# Nanobody variants against the ribosomal silencing factor RsfS

A tryptophan on a β-strand marks this site on RsfS, the ribosomal silencing factor of Gammaproteobacteria. Around it lie hydrophobic helix residues and a few acidic side chains.

Target sequence: MQSKTLREFIIDKLDDLKGDAIVAIDVQGKSDITDCMILCTGTSTRHVSALADNLIQESRLAGIRALGTEGQKLSDWVVIDFGEVIVHVMQEESRRVYELEALWSE

Starting nanobody: EVQLVESGGGLVQPGGSLRLSCAASGFTISKHIMSWVRQAPGKGLEWIGRILLKGNTEYNPSLESLVTISRDNSKNTLYLQMNSLRAEDTATYYCARASPFFGPNGLNGLDYWGQGTTVTVSS

The predicted pose of the binder on its target:
């Protein structure tokens, strides 16, 4: 799957479970490791867990295998590595504390 | 080019203190999340902690009482203060910069590393 199609798929699945403040950041030219970083906010640890688990499950059913995942145990911040796209699903507090958007906006 | 150079290592007696420095060039240290990591001889990497964009810090809970991370933005330099050192704190200490893969695991998503500075705690 092309990275553009992959990011659209990911955004759709996050939106399906009411993921909040979904932002896609194009990091081509700023990082050689991935093309895109997607941020999504969940309202609770259970919501973050549900968003992440659904995305992993739906991507697997669509023939798209995640290369790695982190943070599911605590579920205040889950990272899902699809290669061309890196997904961060975070509670609002974690999203504000780490300021991942600021790292790539300038 | 991005470059990180650690210094301040050496021999220290048990119970002693030491401050390590990491001089950064090729980027502005205050615009990145920076980490300290160590590796004891024959062991794996151990994350020590990190400093966030606004200057607040996170630490490995097992090391929290022994270490303090700080930075001096005017010198573009990161510091690691270590106190009450024990023989088990003998290690090579590295500073590293977070990448877009940065996440909850403090060892993941570090794209640029220094060469390390060695601390030996011995009587």
């Amino acid at each position: 799957m092309q990275s553009k199609t992959l990011r659209e798929f990911i955004i759709d699945k996050l939106d399906d479970l009411k993921g909040d403040a979904i932002v896609a950041i194009d990091v081509q030219g700023k990082s050689d490791i991935t093309d895109c970083m997607i941020l999504c906010t969940g309202t609770s640890t259970r919501h973050v867990s549900a968003l992440a688990d659904n995305l992993i499950q739906e991507s697997r059913l669509a023939g798209i295998r995640a290369l790695g995942t982190e943070g599911q145990k605590l579920s205040d911040w889950v990272v899902i590595d699809f290669g061309e796209v890196i997904v961060h699903v975070m509670q609002e507090e974690s999203r504000r504390v780490y300021e991942l958007e600021a790292l790539w906006s300038e | 080019e991005v470059q990180l150079v650690e210094s301040g290592g050496g021999l220290v007696q048990p119970g002693g203190s030491l401050r390590l420095s990491c001089a950064a060039s090729g980027f502005t240290i205050s615009k990145h999340i920076m980490s300290w990591v160590r590796q004891a001889p024959g062991k794996g990497l151990e994350w020590i902690g990190r400093i966030l964009l606004k200057g607040n810090t996170e630490y490995n809970p097992s090391l929290e009482s022994l270490v303090t991370i700080s930075r001096d933005n005017s010198k573009n330099t990161l510091y690691l203060q270590m106190n009450s050192l024990r023989a088990e704190d003998t290690a090579t200490y590295y500073c590293a910069r977070a990448s877009p893969f940065f996440g909850p695991n403090g060892l993941n998503g570090l794209d640029y590393w220094g060469q390390g500075t060695t601390v030996t705690v011995s009587s």

Nothing here was measured: the structures were predicted, and each mutation's effect was inferred from how a model rated the interface. Numbering runs sequentially along each chain and follows no antibody scheme. Mutations were always in the nanobody, and each mutant was compared with its parent, the best design up to that point.

## F102M and G103W

In CDR3, F102 lay against target W77, Y98 and L100, while G103 grazed target E70, W77 and V79. The double mutant ranked far worse. The model could not place it reliably, perhaps because tryptophan needed more room than glycine had occupied.

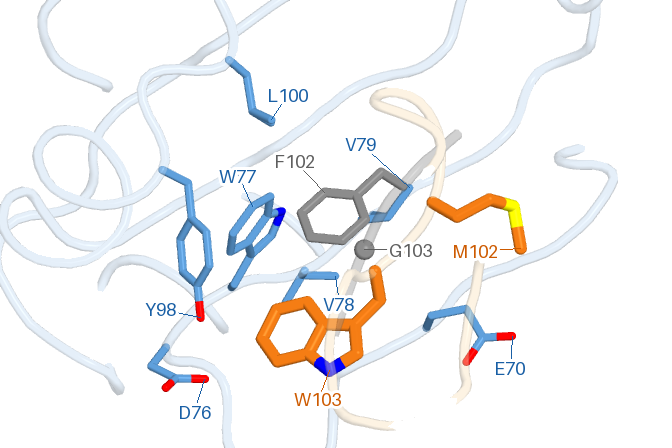
F102M and G103W near target W77, V79 and Y98, with old side chains gray, new ones orange and target residues blue. Dashes in these pictures mark polar contacts in a single prediction; the description keeps to bonds found in a majority of the models.

## L52Y and L53F

In CDR2, L52 touched target V97 and Y98, and L53 touched target E99 and L103. Making both aromatic was predicted to impair binding severely. No dependable complex emerged, suggesting that at least one ring fitted poorly.

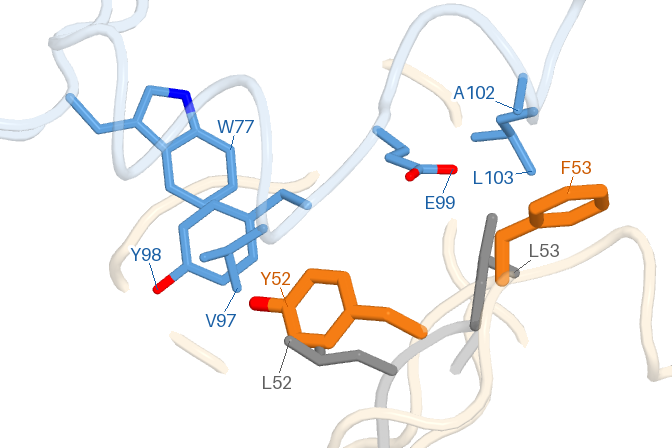
L52Y and L53F beside target V97, Y98, E99 and L103.

## P100V and F101I

CDR3's P100 rested on target S31 and W104, and F101 on target D81 and I86. The ranking hardly moved, and the parent was kept. Valine retained the backbone hydrogen bond to target H88 and added target I33 and M37, while isoleucine met target I33 and I86. Branched aliphatic residues seemed tolerable here.

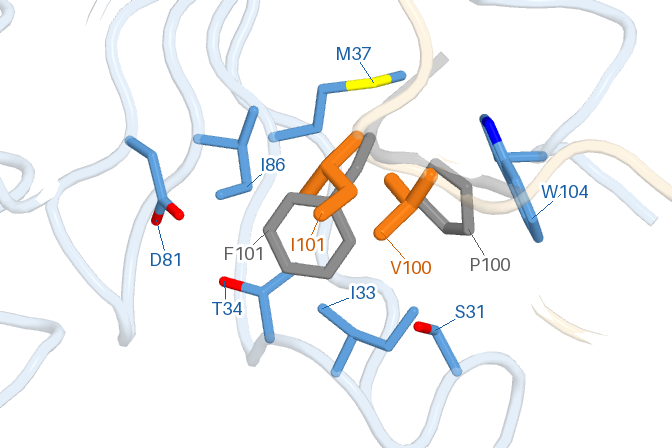
P100V and F101I among target I33, M37, I86 and W104.

## F102I

The ring of F102 had spanned target W77, Y98 and L100. With isoleucine, the nanobody was predicted to bind much more tightly, and it became the parent. I102 kept target W77 and L100, while nanobody R50 now leaned on target Y98. A compact hydrophobe probably let the surfaces settle together better, although the backbone bond to target H88 was lost.

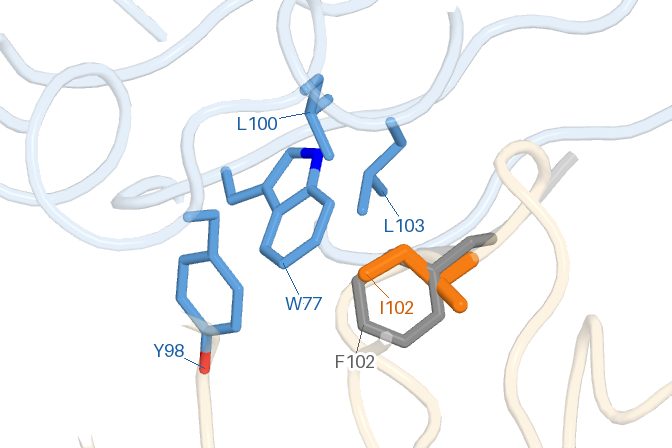
F102I with target W77, Y98 and L100.

## H32N and N108S

H32 in CDR1 had no consistent partner, and N108 in CDR3 hydrogen-bonded to target E70. Predicted binding was essentially unchanged, so the pair was set aside. N32 brushed target L103, and serine's hydroxyl apparently stood in for the amide, preserving the bond.

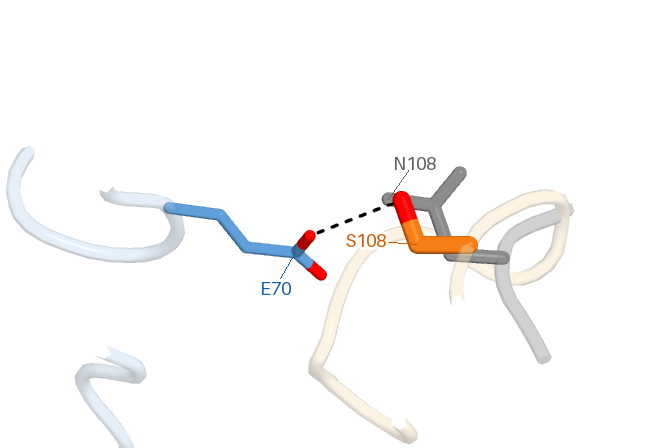
N108S beside target E70.

## I102L and P104W

I102 sat on target W77 and L100, and nearby P104 on target E70, G71 and W77. This mutant was far less likely to bind, by the model, and had no trustworthy placement. Altered branching, added bulk or the loss of proline's stiffness could each have been responsible.

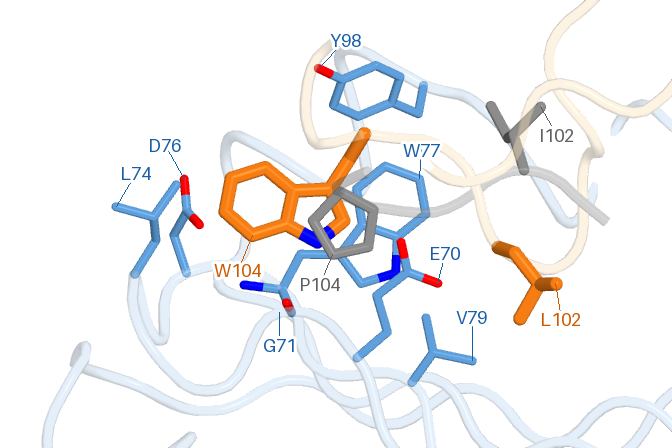
I102L and P104W near target E70, G71 and W77.

## N108S

This time N108, the hydrogen-bond partner of target E70, was mutated alone. The mutant ranked worse. The bond survived, though nanobody R50 no longer lay against target Y98 and nanobody P100 changed partners. Similar shifts had accompanied the neutral pair, so H32N may have offset a cost that the contacts did not explain.

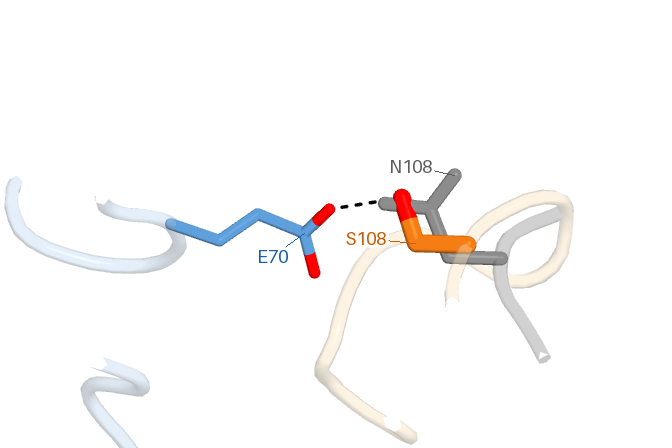
N108S facing target E70.

## L52F

L52 in CDR2 nestled against target V97 and Y98. Phenylalanine was expected to hurt badly. It held only Y98, which lost its hydrogen bonds to nanobody R50 and E58. The larger ring likely disturbed that polar network.

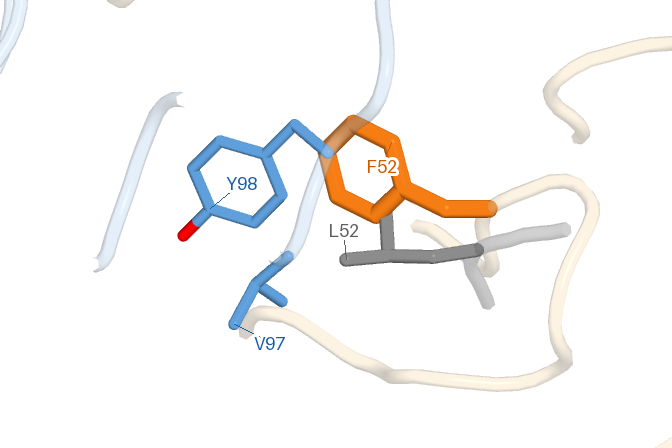
L52F against target V97 and Y98.

## P100G and N108S

In this parent, P100 contacted target L103 and W104, and N108 bonded to target E70. Much weaker binding was predicted for the pair. Serine kept the bond, but glycine only skimmed target M37, H88 and W104. Lost packing and a looser loop plausibly added to the cost of N108S.

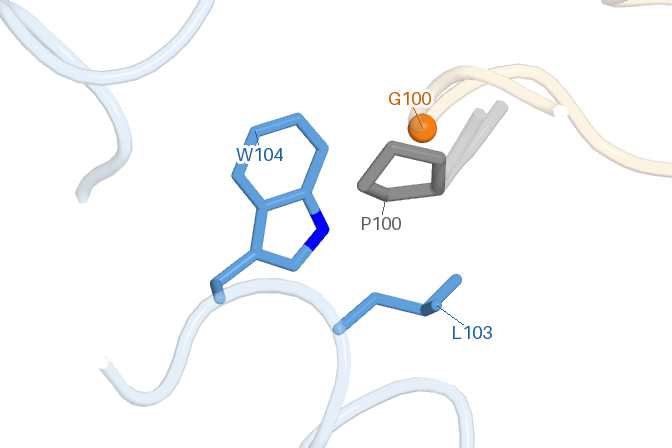
P100G near target L103 and W104.

## K31N and K54F

K31 in CDR1 scarcely reached target L103, while K54 in CDR2 lay along target E99. Replacing both ranked far worse. The new residues kept those contacts, so the loss of positive charge, particularly near the glutamate, was a possible cause. Neither mutation was tried alone.

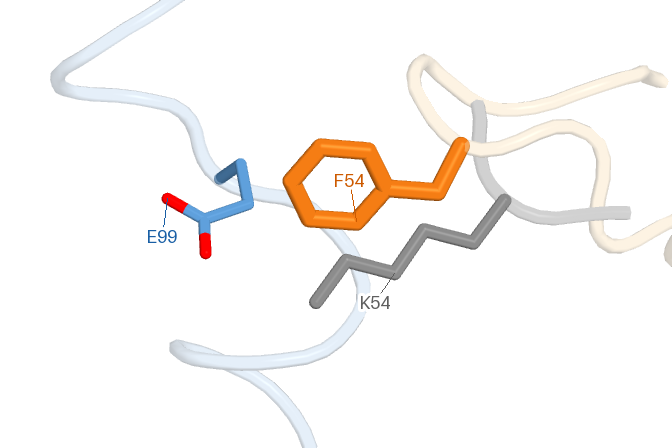
K54F beside target E99.

## G103F

G103 made glancing contact with target E70, W77 and V79. Phenylalanine was predicted to impair binding sharply, and the model found no convincing arrangement. As with the earlier tryptophan, either space was probably lacking or the loop needed glycine's backbone freedom.

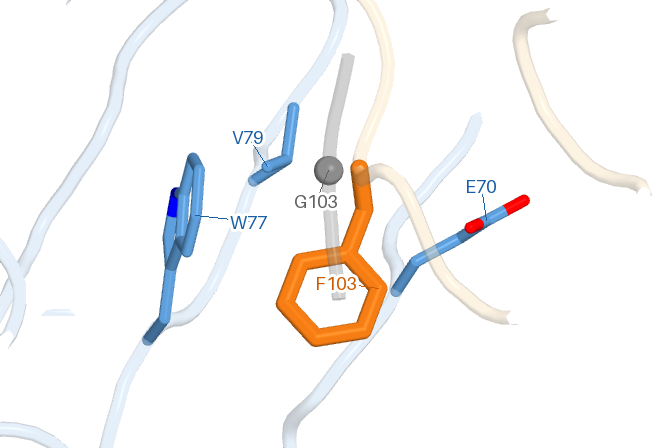
G103F near target E70, W77 and V79.

## L53Y

L53 in CDR2 bridged target E99 and L103. The tyrosine mutant ranked far below its parent. Its ring reached target E99 and A102 but left L103, as did nanobody P100. Uncovering that leucine may have outweighed a new salt bridge between nanobody K54 and target E99.

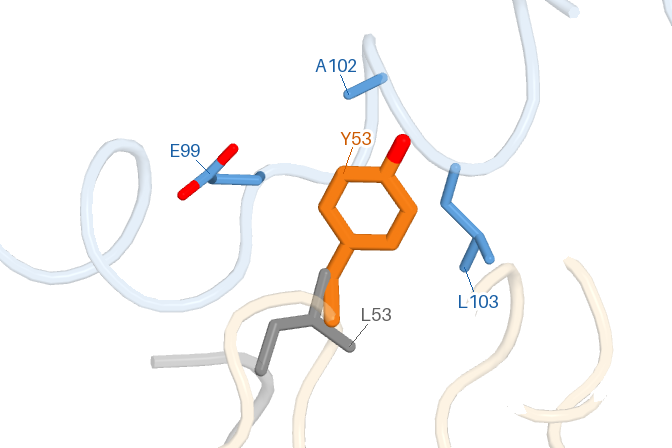
L53Y with target E99, A102 and L103.

## F101D and N108S

F101 covered target S31, I33, T34, M37, I86 and W104, while N108 bonded to target E70. The pair was predicted to improve binding and was carried forward. D101 touched just target I33 and I86, S108 kept its bond, and nanobody P100 gained target S31 and I33. Since N108S alone had hurt the same parent, the gain pointed to F101D, perhaps because a smaller neighbour let the proline seat better.

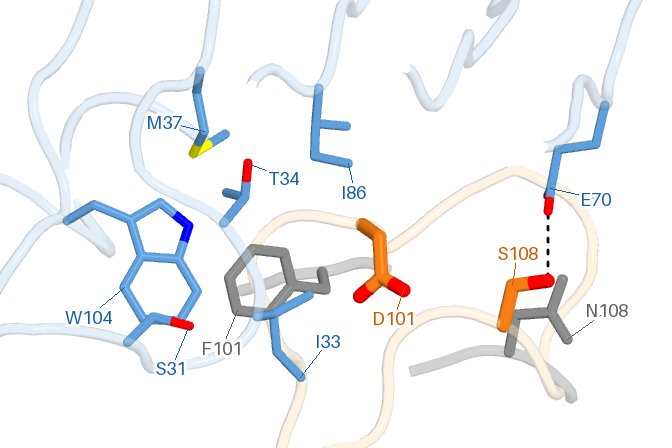
F101D and N108S with target I33, E70, I86 and W104.

## I33F and S108E

The nanobody's own I33, in CDR1, touched target L103, and S108 bonded to target E70. Together these mutations were expected to hurt. F33 added target Y98 and L100, but E108 put a negative charge beside target E70 in place of the bond. Repulsion probably outweighed any extra packing.

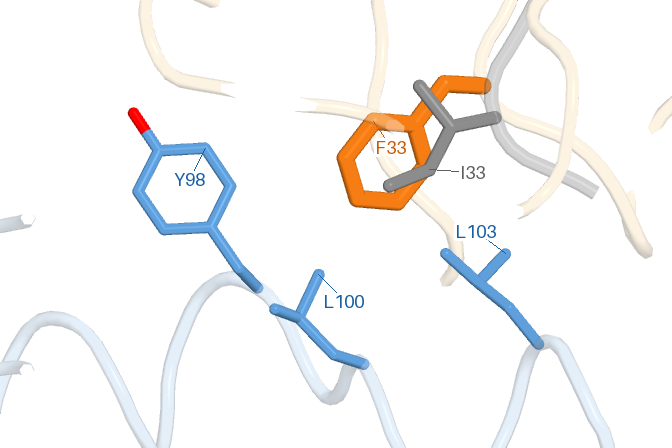
I33F against target Y98, L100 and L103.

## I33V and N56T

Nanobody I33 rested on target L103, and N56 in CDR2 lightly met target V97. This mutant was predicted to bind more weakly. Valine still reached the leucine, threonine had no steady partner, and packing was lost between nanobody L53 and target E99 and between nanobody E58 and target Y98. Small losses may have accumulated.

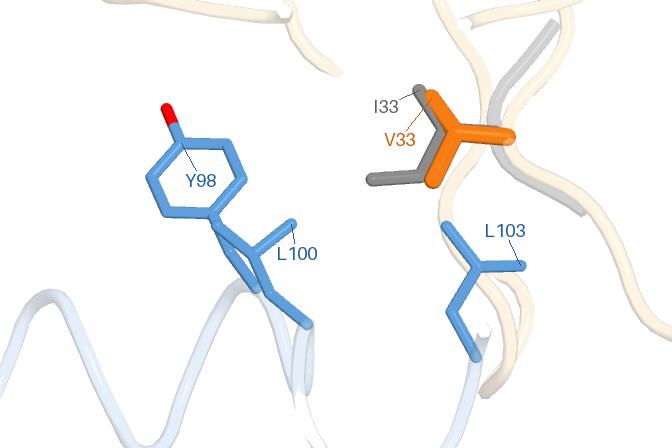
I33V near target Y98, L100 and L103.

## P100Y and N105K

P100 sat among target S31, I33, T34, M37 and W104, its backbone bonded to target H88. Further along CDR3, N105 touched target E70 and made a backbone bond to it. The mutant ranked far worse. Lysine preserved both E70 interactions, but tyrosine reached toward target V27 and K30, losing I33, T34 and the H88 bond. The ring seemed the likelier culprit.

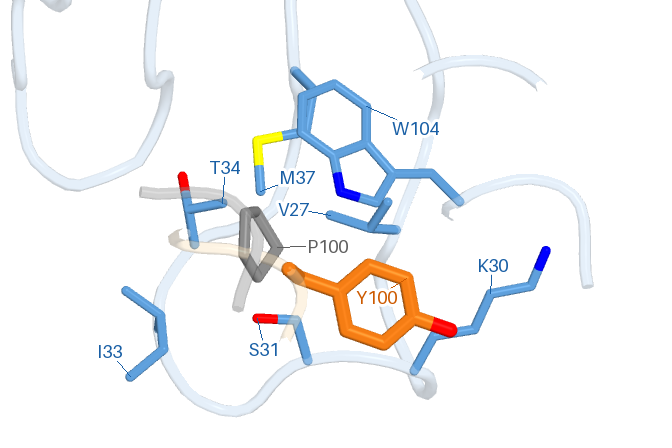
P100Y among target V27, K30, M37 and W104.

## H32N and L53Y

H32 now grazed target L103, and L53 lay on target E99 and L103. This combination ranked better and became the parent. N32 remained peripheral, Y53 added target A102 while keeping both earlier partners, and nanobody K54 formed a salt bridge to target E99. Holding target L103 may explain the contrast with L53Y alone, though either H32N or the intervening CDR3 mutations could have enabled it.

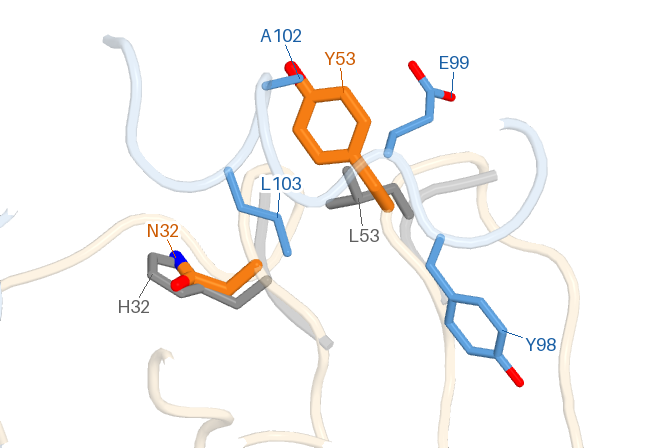
H32N and L53Y with target E99, A102 and L103.

## P100F and I102Q

P100 occupied the patch around target M37 and W104, and I102 lay on target W77 and L100. By the model, this mutant was much less likely to bind, and its position was uncertain. An oversized ring, a polar amide on a hydrophobic surface, or both could account for that.

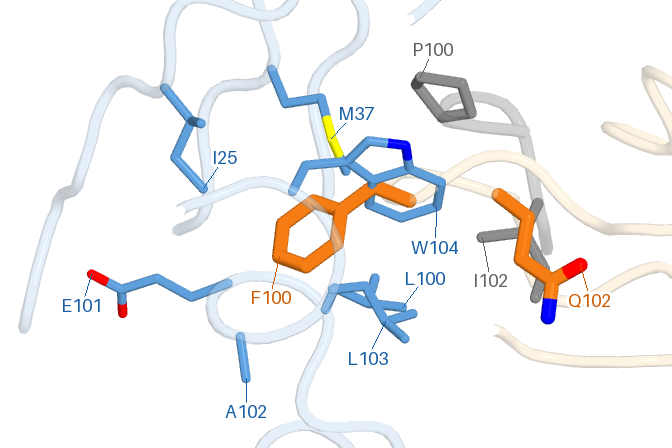
P100F and I102Q laid onto the parent's pose, near target M37, L100 and W104.

## What RsfS wants from a binder

The best design carried H32N, L53Y, F101D, F102I and N108S. It ranked far better than the start, and its interface was confidently predicted.

Final sequence: EVQLVESGGGLVQPGGSLRLSCAASGFTISKNIMSWVRQAPGKGLEWIGRILYKGNTEYNPSLESLVTISRDNSKNTLYLQMNSLRAEDTATYYCARASPDIGPNGLSGLDYWGQGTTVTVSS

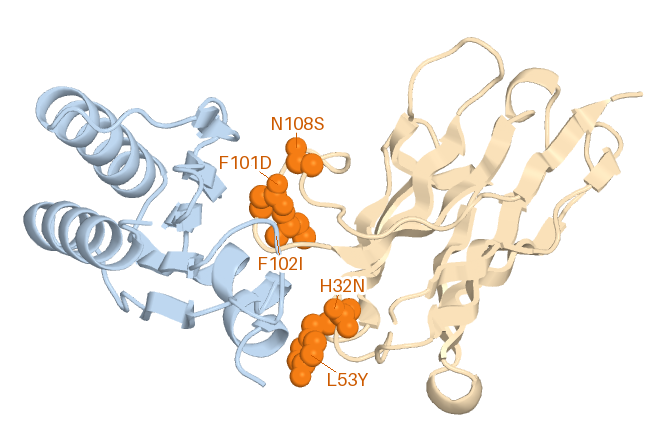
The whole final complex, with the target pale blue, the nanobody pale orange and side chains differing from the start as orange spheres.

The predictions favored a compact CDR3: isoleucine at 102 against target W77 and L100, glycine at 103, and proline at 100 by target M37 and W104, although valine was tolerated there alongside F101I. Position 101 did not need a ring, and aspartate served better than phenylalanine when paired with S108. Target E70 was met by nanobody P104, N105 and a neutral hydrogen-bonding residue at 108.

In CDR2, they favored leucine at 52 against target V97 and Y98, with nanobody E58 bonded to that tyrosine and nanobody K54 near target E99. Tyrosine at 53 was favored only in the combination where it also held target L103.

The clearest things to avoid were aromatic rings at nanobody positions 52 and 103. On the evidence of double mutants alone, the predictions also disfavored rings or glycine at 100, glutamine at 102, tryptophan at 104, loss of the lysine at 54, and an acid facing target E70.